User: The target is a fungal N-terminal domain-containing protein from Herpotrichiellaceae.

Target sequence: MDLLLREEAGRAQDISEILNAVRNNDLDHEQDITLAITGLNGLSWALRELNRQIDAVNGRLRKTFANDLKLLQHSVAFTLQDVWTILGRLPRVAIAADYQDAWKELVRYCTNMGKQTLDMRLKTYELFACSLCKVLQR

Starting nanobody: QVQLQESGGGLVQAGGSLRLSCKASGINARMALATWYRQAPGKERELVALISRRNIGDTVDSVKGRFTISRDNVQNTVYLEMNNLKPEDTAVYYCNAAMEGVFNFYWGQGTQVTVSS

Co-folded model of the target and the binder:
């Protein structure tokens, strides 16, 4: 569990770096892409903080919150894997249209999956992670 | 088969209180994570609060101290208690939930909250 949270935090950061290139090539959606980048970086930070808190507590507290931790981990992993797959379709030498198409596909994915923007879903995961951090600090 | 129904919205004066409910129904419709969102006219839907099956929950900073989220697992219902309401809280409030064992999310139809001066 702890290793997987750190892994997902790293994946969120890696996706945010890819989205910087997407943003530079899709000025019409710059603000929406910026919200997604900010959401990914916020989620990455929250997952790393949660991992640190879990490392600091004993196994009894881990068992108490095991189902919530698994729910967060699975939800984040599923979302980030699908985003990663979409962005992984970018050719090695991409043109602006490739980046714009990738963003359109990403928007369709988030809309079709939950009628949400990517930013909304990422903020939900971040708030959940932060709420778990607060409980573990007590 | 799984349905979420919001209730408890209405018209209230600034400073007043409302309690929203979100009841899940259907076979095995146990909410693993329940989330309240709101959408003001012409605005994007925004996160307000969430709560897990084990009562791990929080609210966003803009409503911290005024809104409280809770749940009753026997009634399969999540509540959003809204106090000291302000005109900027005027919105349609939506319940969203992931059910136990299901990854996907379900939405309610929304309940209108209108806060007058």

Model: All structures and binding changes here are predicted by a model, not measured.

User: What does the nanobody substitution F105L do to predicted binding?

Model: Improvement. In the binder's CDR3 loop, F105 rests against target R121, whereas leucine finds no stable partner. Binder L47 also loses target K123. These losses don't explain the gain, but the variant becomes the template, the best design so far, on which the next round builds.

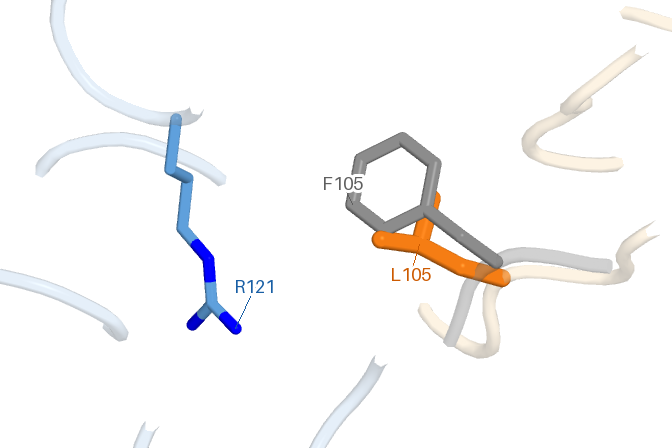
F105L beside target R121, with the old side chain gray, the new one orange and the target blue. The close-ups each come from a single predicted structure, whose polar contacts are dashed; only those that persist from model to model count as bonds in the text.

User: Would dropping L33Y with I56L mean missing a better binder?

Model: No, predicted binding declines sharply. Binder L33 meets target F128, and binder I56 nestles among target F65, S131, L132 and V135. This largely hydrophobic patch may be sensitive to shape, but the variant cannot be placed reliably, so its contacts are unknown.

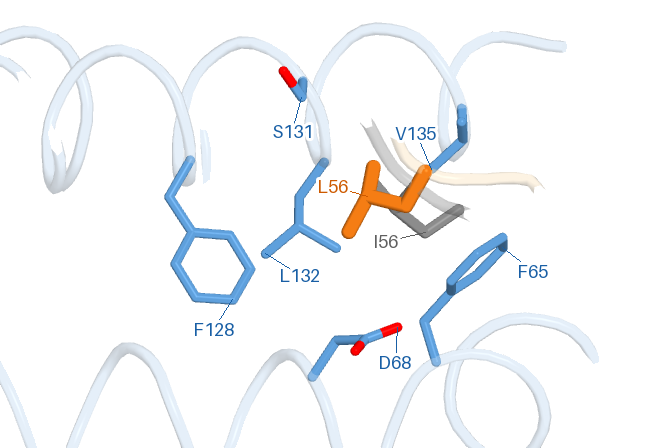
I56L among target F65, S131, L132 and V135.

User: Is L50V with S52D a gain-of-affinity pair?

Model: No, predicted affinity falls steeply, and no dependable complex emerges. In the template, L50 covers target T124, L127 and F128, while S52 hydrogen-bonds to target D68. Valine has less reach, and aspartate could repel D68, so either might be responsible.

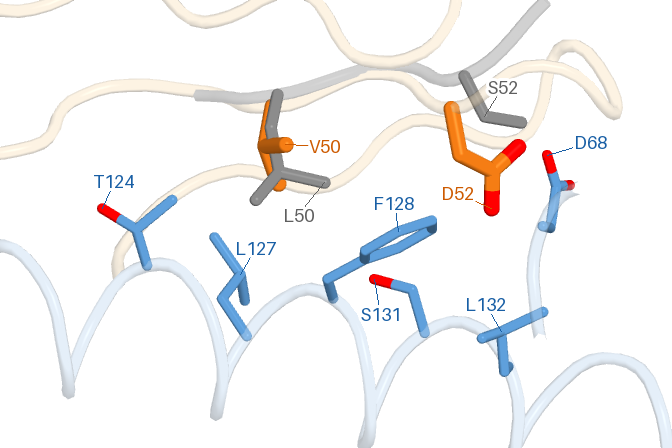
L50V and S52D laid onto the template's pose, near target D68, T124, L127 and F128.

User: Is G57S with A98G expected to keep, gain or lose binding?

Model: Likely to lose binding. Before and after, binder position 57 only grazes target S131, and position 98 has no lasting contact. Binder D58 gains a hydrogen bond to S131, so the contacts leave the decline unexplained.

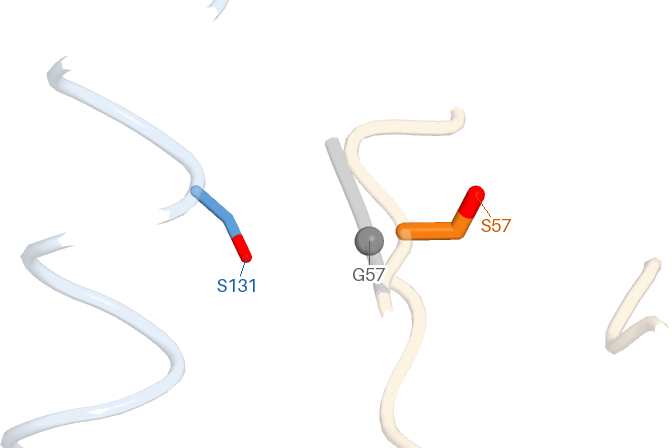
G57S beside target S131.

User: Tighter or looser after L33M with S52W?

Model: Much looser, in the prediction. Methionine keeps target F128 and adds T124. Tryptophan spreads over target F65, D68, F128, L132 and V135, hydrogen-bonding to S131 instead of D68. Meanwhile binder L50 loses target T124, and binder I56 loses target F65 and S131, suggesting that the added bulk displaces useful neighbors.

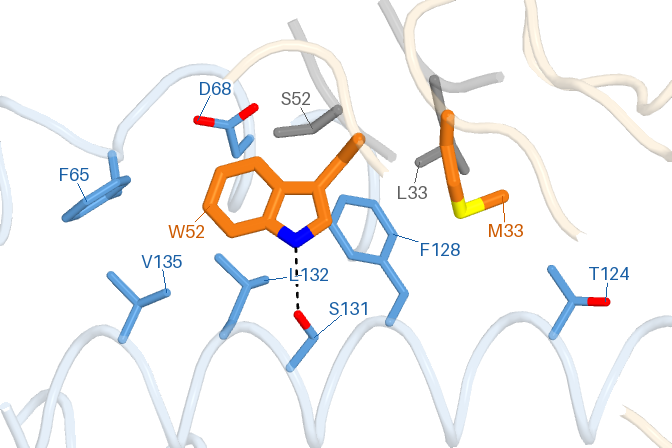
L33M and S52W with target F65, D68, T124, F128 and S131.

User: Briefly, what is the consequence of L50K with I56R?

Model: A large predicted decline. The model finds no convincing placement. Both original side chains lie on mostly nonpolar helical surface, including target L127, F128, L132 and V135, where burying positive charges would probably be costly.

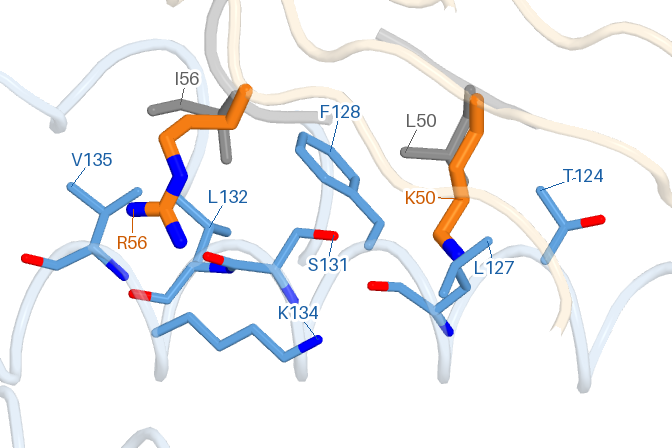
L50K and I56R overlaid on the template's pose, near target L127, F128, L132 and V135.

User: If I leave L33S with D58Y off the panel, do I miss a better binder?

Model: No, expected binding is far weaker, and the bound arrangement is uncertain. Serine offers target F128 less hydrophobic surface than leucine does. Binder D58 touches target L127 and forms a salt bridge with target K134, a bridge tyrosine cannot make. Either loss could matter.

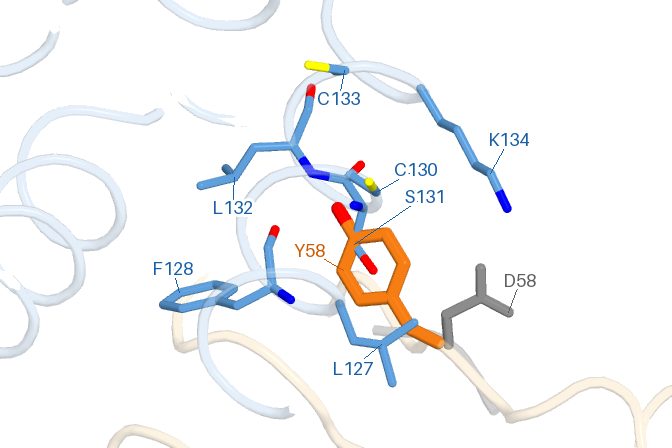
D58Y superimposed on the template's pose, near target L127, S131 and K134.

User: Does L50G with F103W raise affinity?

Model: No, it greatly reduces predicted affinity. Glycine removes the side chain covering target T124, L127 and F128, while tryptophan enlarges a ring that meets target H74 in the template. Lost packing is a plausible cause, though there is no trustworthy complex to confirm it.

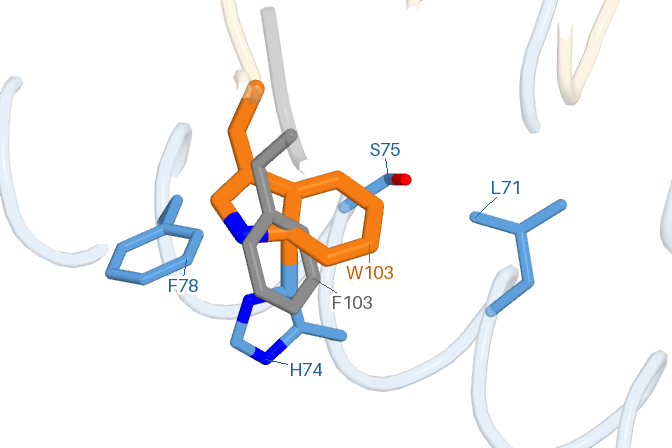
F103W near target L71, H74, S75 and F78.

User: Should R54T with T59L keep, gain or lose binding?

Model: It is predicted to keep about the same binding. Binder position 54 trades a hydrogen bond to the backbone of target T64 for one to target D68, perhaps an even exchange. Position 59 only brushes target L127 either way, and binder R45 loses target M120. The template still carries F105L alone.

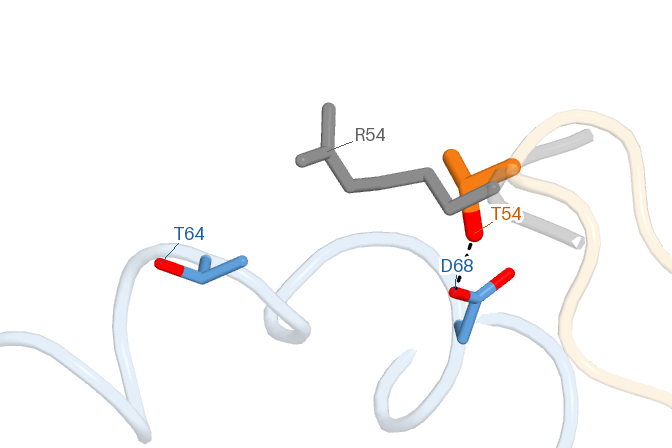
R54T with target T64 and D68.

User: Is binding tighter or looser with I56L and F103M?

Model: Far looser, as modelled. Leucine keeps target S131, L132 and V135 but loses F65, which binder R54 picks up. Methionine keeps target H74 and adds S75. The cost could lie in altered branching at 56 or the missing aromatic ring at 103.

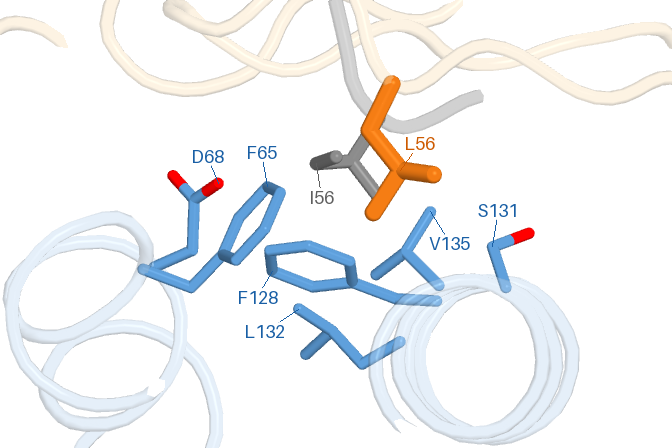
I56L facing target F65, S131, L132 and V135.

User: Sum up the effect of S52G with F103L.

Model: A steep decline in predicted binding. Glycine gives up serine's hydrogen bond to target D68 and scarcely reaches target F128, while position 103 shifts from target H74 to F78. A new hydrogen bond from the binder's R53 backbone to D68 apparently fails to compensate.

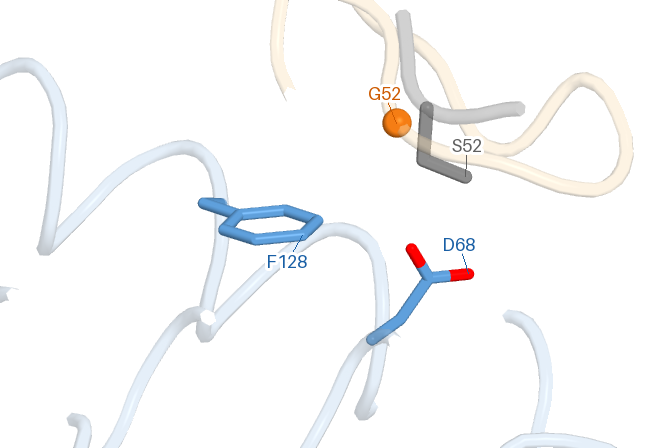
S52G beside target D68 and F128.

User: Would skipping I56V with A98I mean missing a better binder?

Model: Yes, keep it; it is predicted to bind better. Valine, beta-branched like isoleucine, retains target F65, S131, L132 and V135 and adds F128. Binder I98 reaches target L71, where alanine has no regular partner. Binder L47 regains target K123 and binder R54 meets F65, though binder D58 leaves target L127. A closer hydrophobic fit at either substituted position could explain the gain, and both substitutions enter the template.

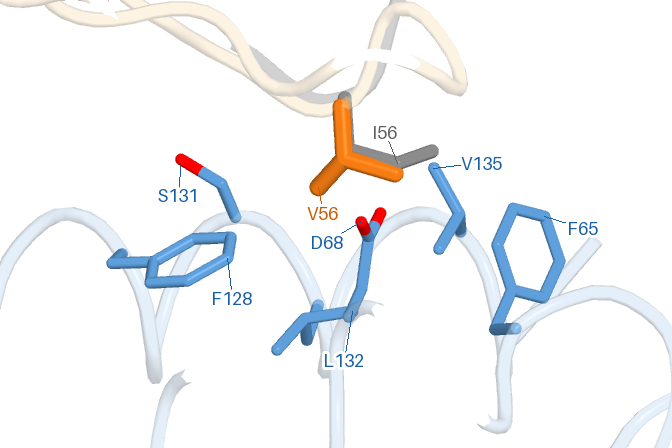
I56V among target F65, F128, S131, L132 and V135.

User: Does affinity increase with L50V and G57S?

Model: No, computed affinity drops heavily. V50 holds target L127 and F128 but loses T124, and binder I98 slips off target L71. Position 57 still just skims target S131. Valine may be too short, although both substitutions have appeared in other losing pairs and neither is tested alone.

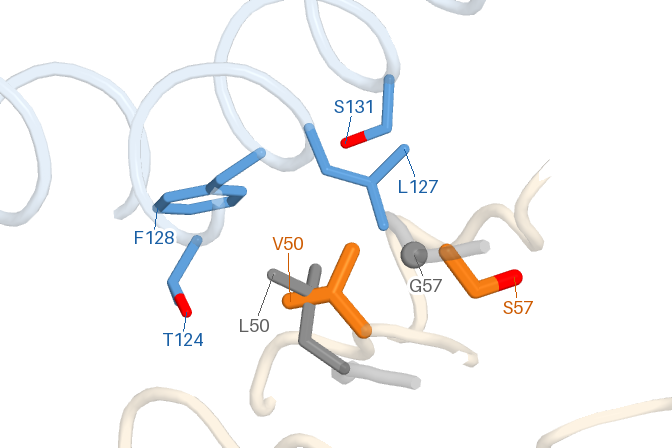
L50V and G57S with target T124, L127, F128 and S131.

User: Do you expect S52I alone to keep, gain or lose binding?

Model: Likely to lose a great deal. Isoleucine still touches target D68 and F128 but cannot make serine's hydrogen bond. Binder L50, R54 and V56 also lose target T124, D68 and F128, respectively. This round isolates position 52 and suggests that a small hydroxyl side chain satisfies the aspartate while leaving its neighbors room.

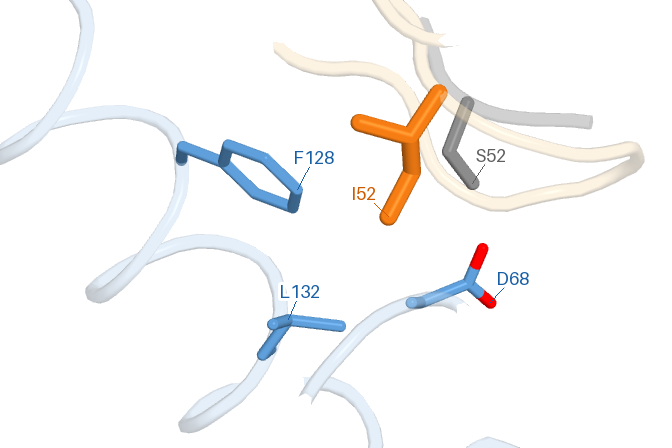
S52I near target D68, F128 and L132.

User: Tighter or looser after L50I with V56W?

Model: Much looser, by prediction. I50 retains only target F128, losing T124 and L127. W56 keeps valine's partners and hydrogen-bonds to target D68, but binder S52 loses its packing against F128, and binder R54 against target F65 and D68. The large ring may crowd CDR2, or isoleucine may fit the helix poorly.

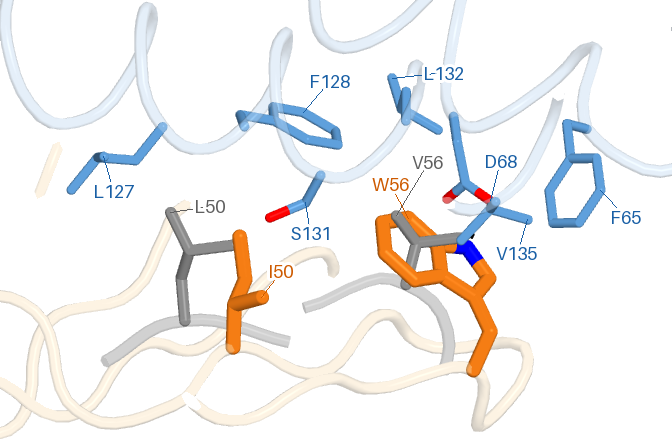
L50I and V56W with target F65, D68, L127 and F128.

User: A verdict on the predicted effect of F103Y with L105E?

Model: Improvement. Tyrosine preserves the ring's contacts with target L71 and H74, and glutamate forms a salt bridge with target R121, which leucine leaves unengaged. Binder Y37 gains packing against target Q116, while binder I98 loses L71. Charge pairing is a plausible reason, though tyrosine's share cannot be separated. Both substitutions join the template.

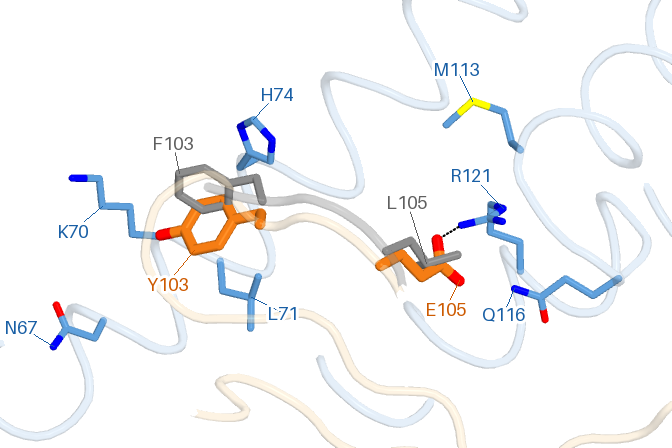
F103Y and L105E with target L71, H74 and R121.

User: Which design is best overall?

Model: The one carrying I56V, A98I, F103Y and F105E relative to the start. Its predicted binding is far better than the starting nanobody's, and its interface is modelled with confidence.

Final sequence: QVQLQESGGGLVQAGGSLRLSCKASGINARMALATWYRQAPGKERELVALISRRNVGDTVDSVKGRFTISRDNVQNTVYLEMNNLKPEDTAVYYCNAIMEGVYNEYWGQGTQVTVSS

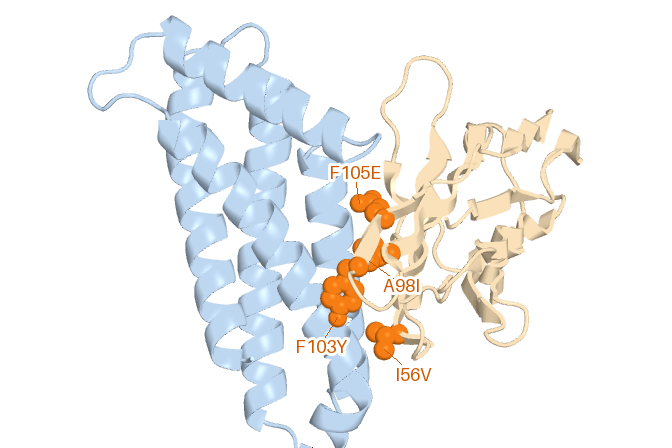
The final complex, with the target pale blue, the binder pale orange and side chains that differ from the start as orange spheres.

User: What does this target want from a binder?

Model: The predictions favor moderately sized aliphatic side chains on its hydrophobic helical surface: binder L33 on target F128, L50 across target T124, L127 and F128, and V56 among target F65, L132 and V135. Beside them, they favor a small hydrogen-bond donor, binder S52, facing target D68. The binder's framework adds Y37 at target Q116, M120 and T124, and L47 at target K123, T124 and L127, though neither is varied.

Around that core, the favored design sets an aromatic ring, Y103, against target L71 and H74, and acids against positive charges: binder E105 with target R121, and binder D58 with target K134. Binder positions 54 and 59 appear to tolerate change.

The predictions argue against replacing L50 or S52, and against charge or great bulk at 56, where even leucine appears only in losing variants. The case for S52 is the most direct, since the other warnings rest on paired substitutions.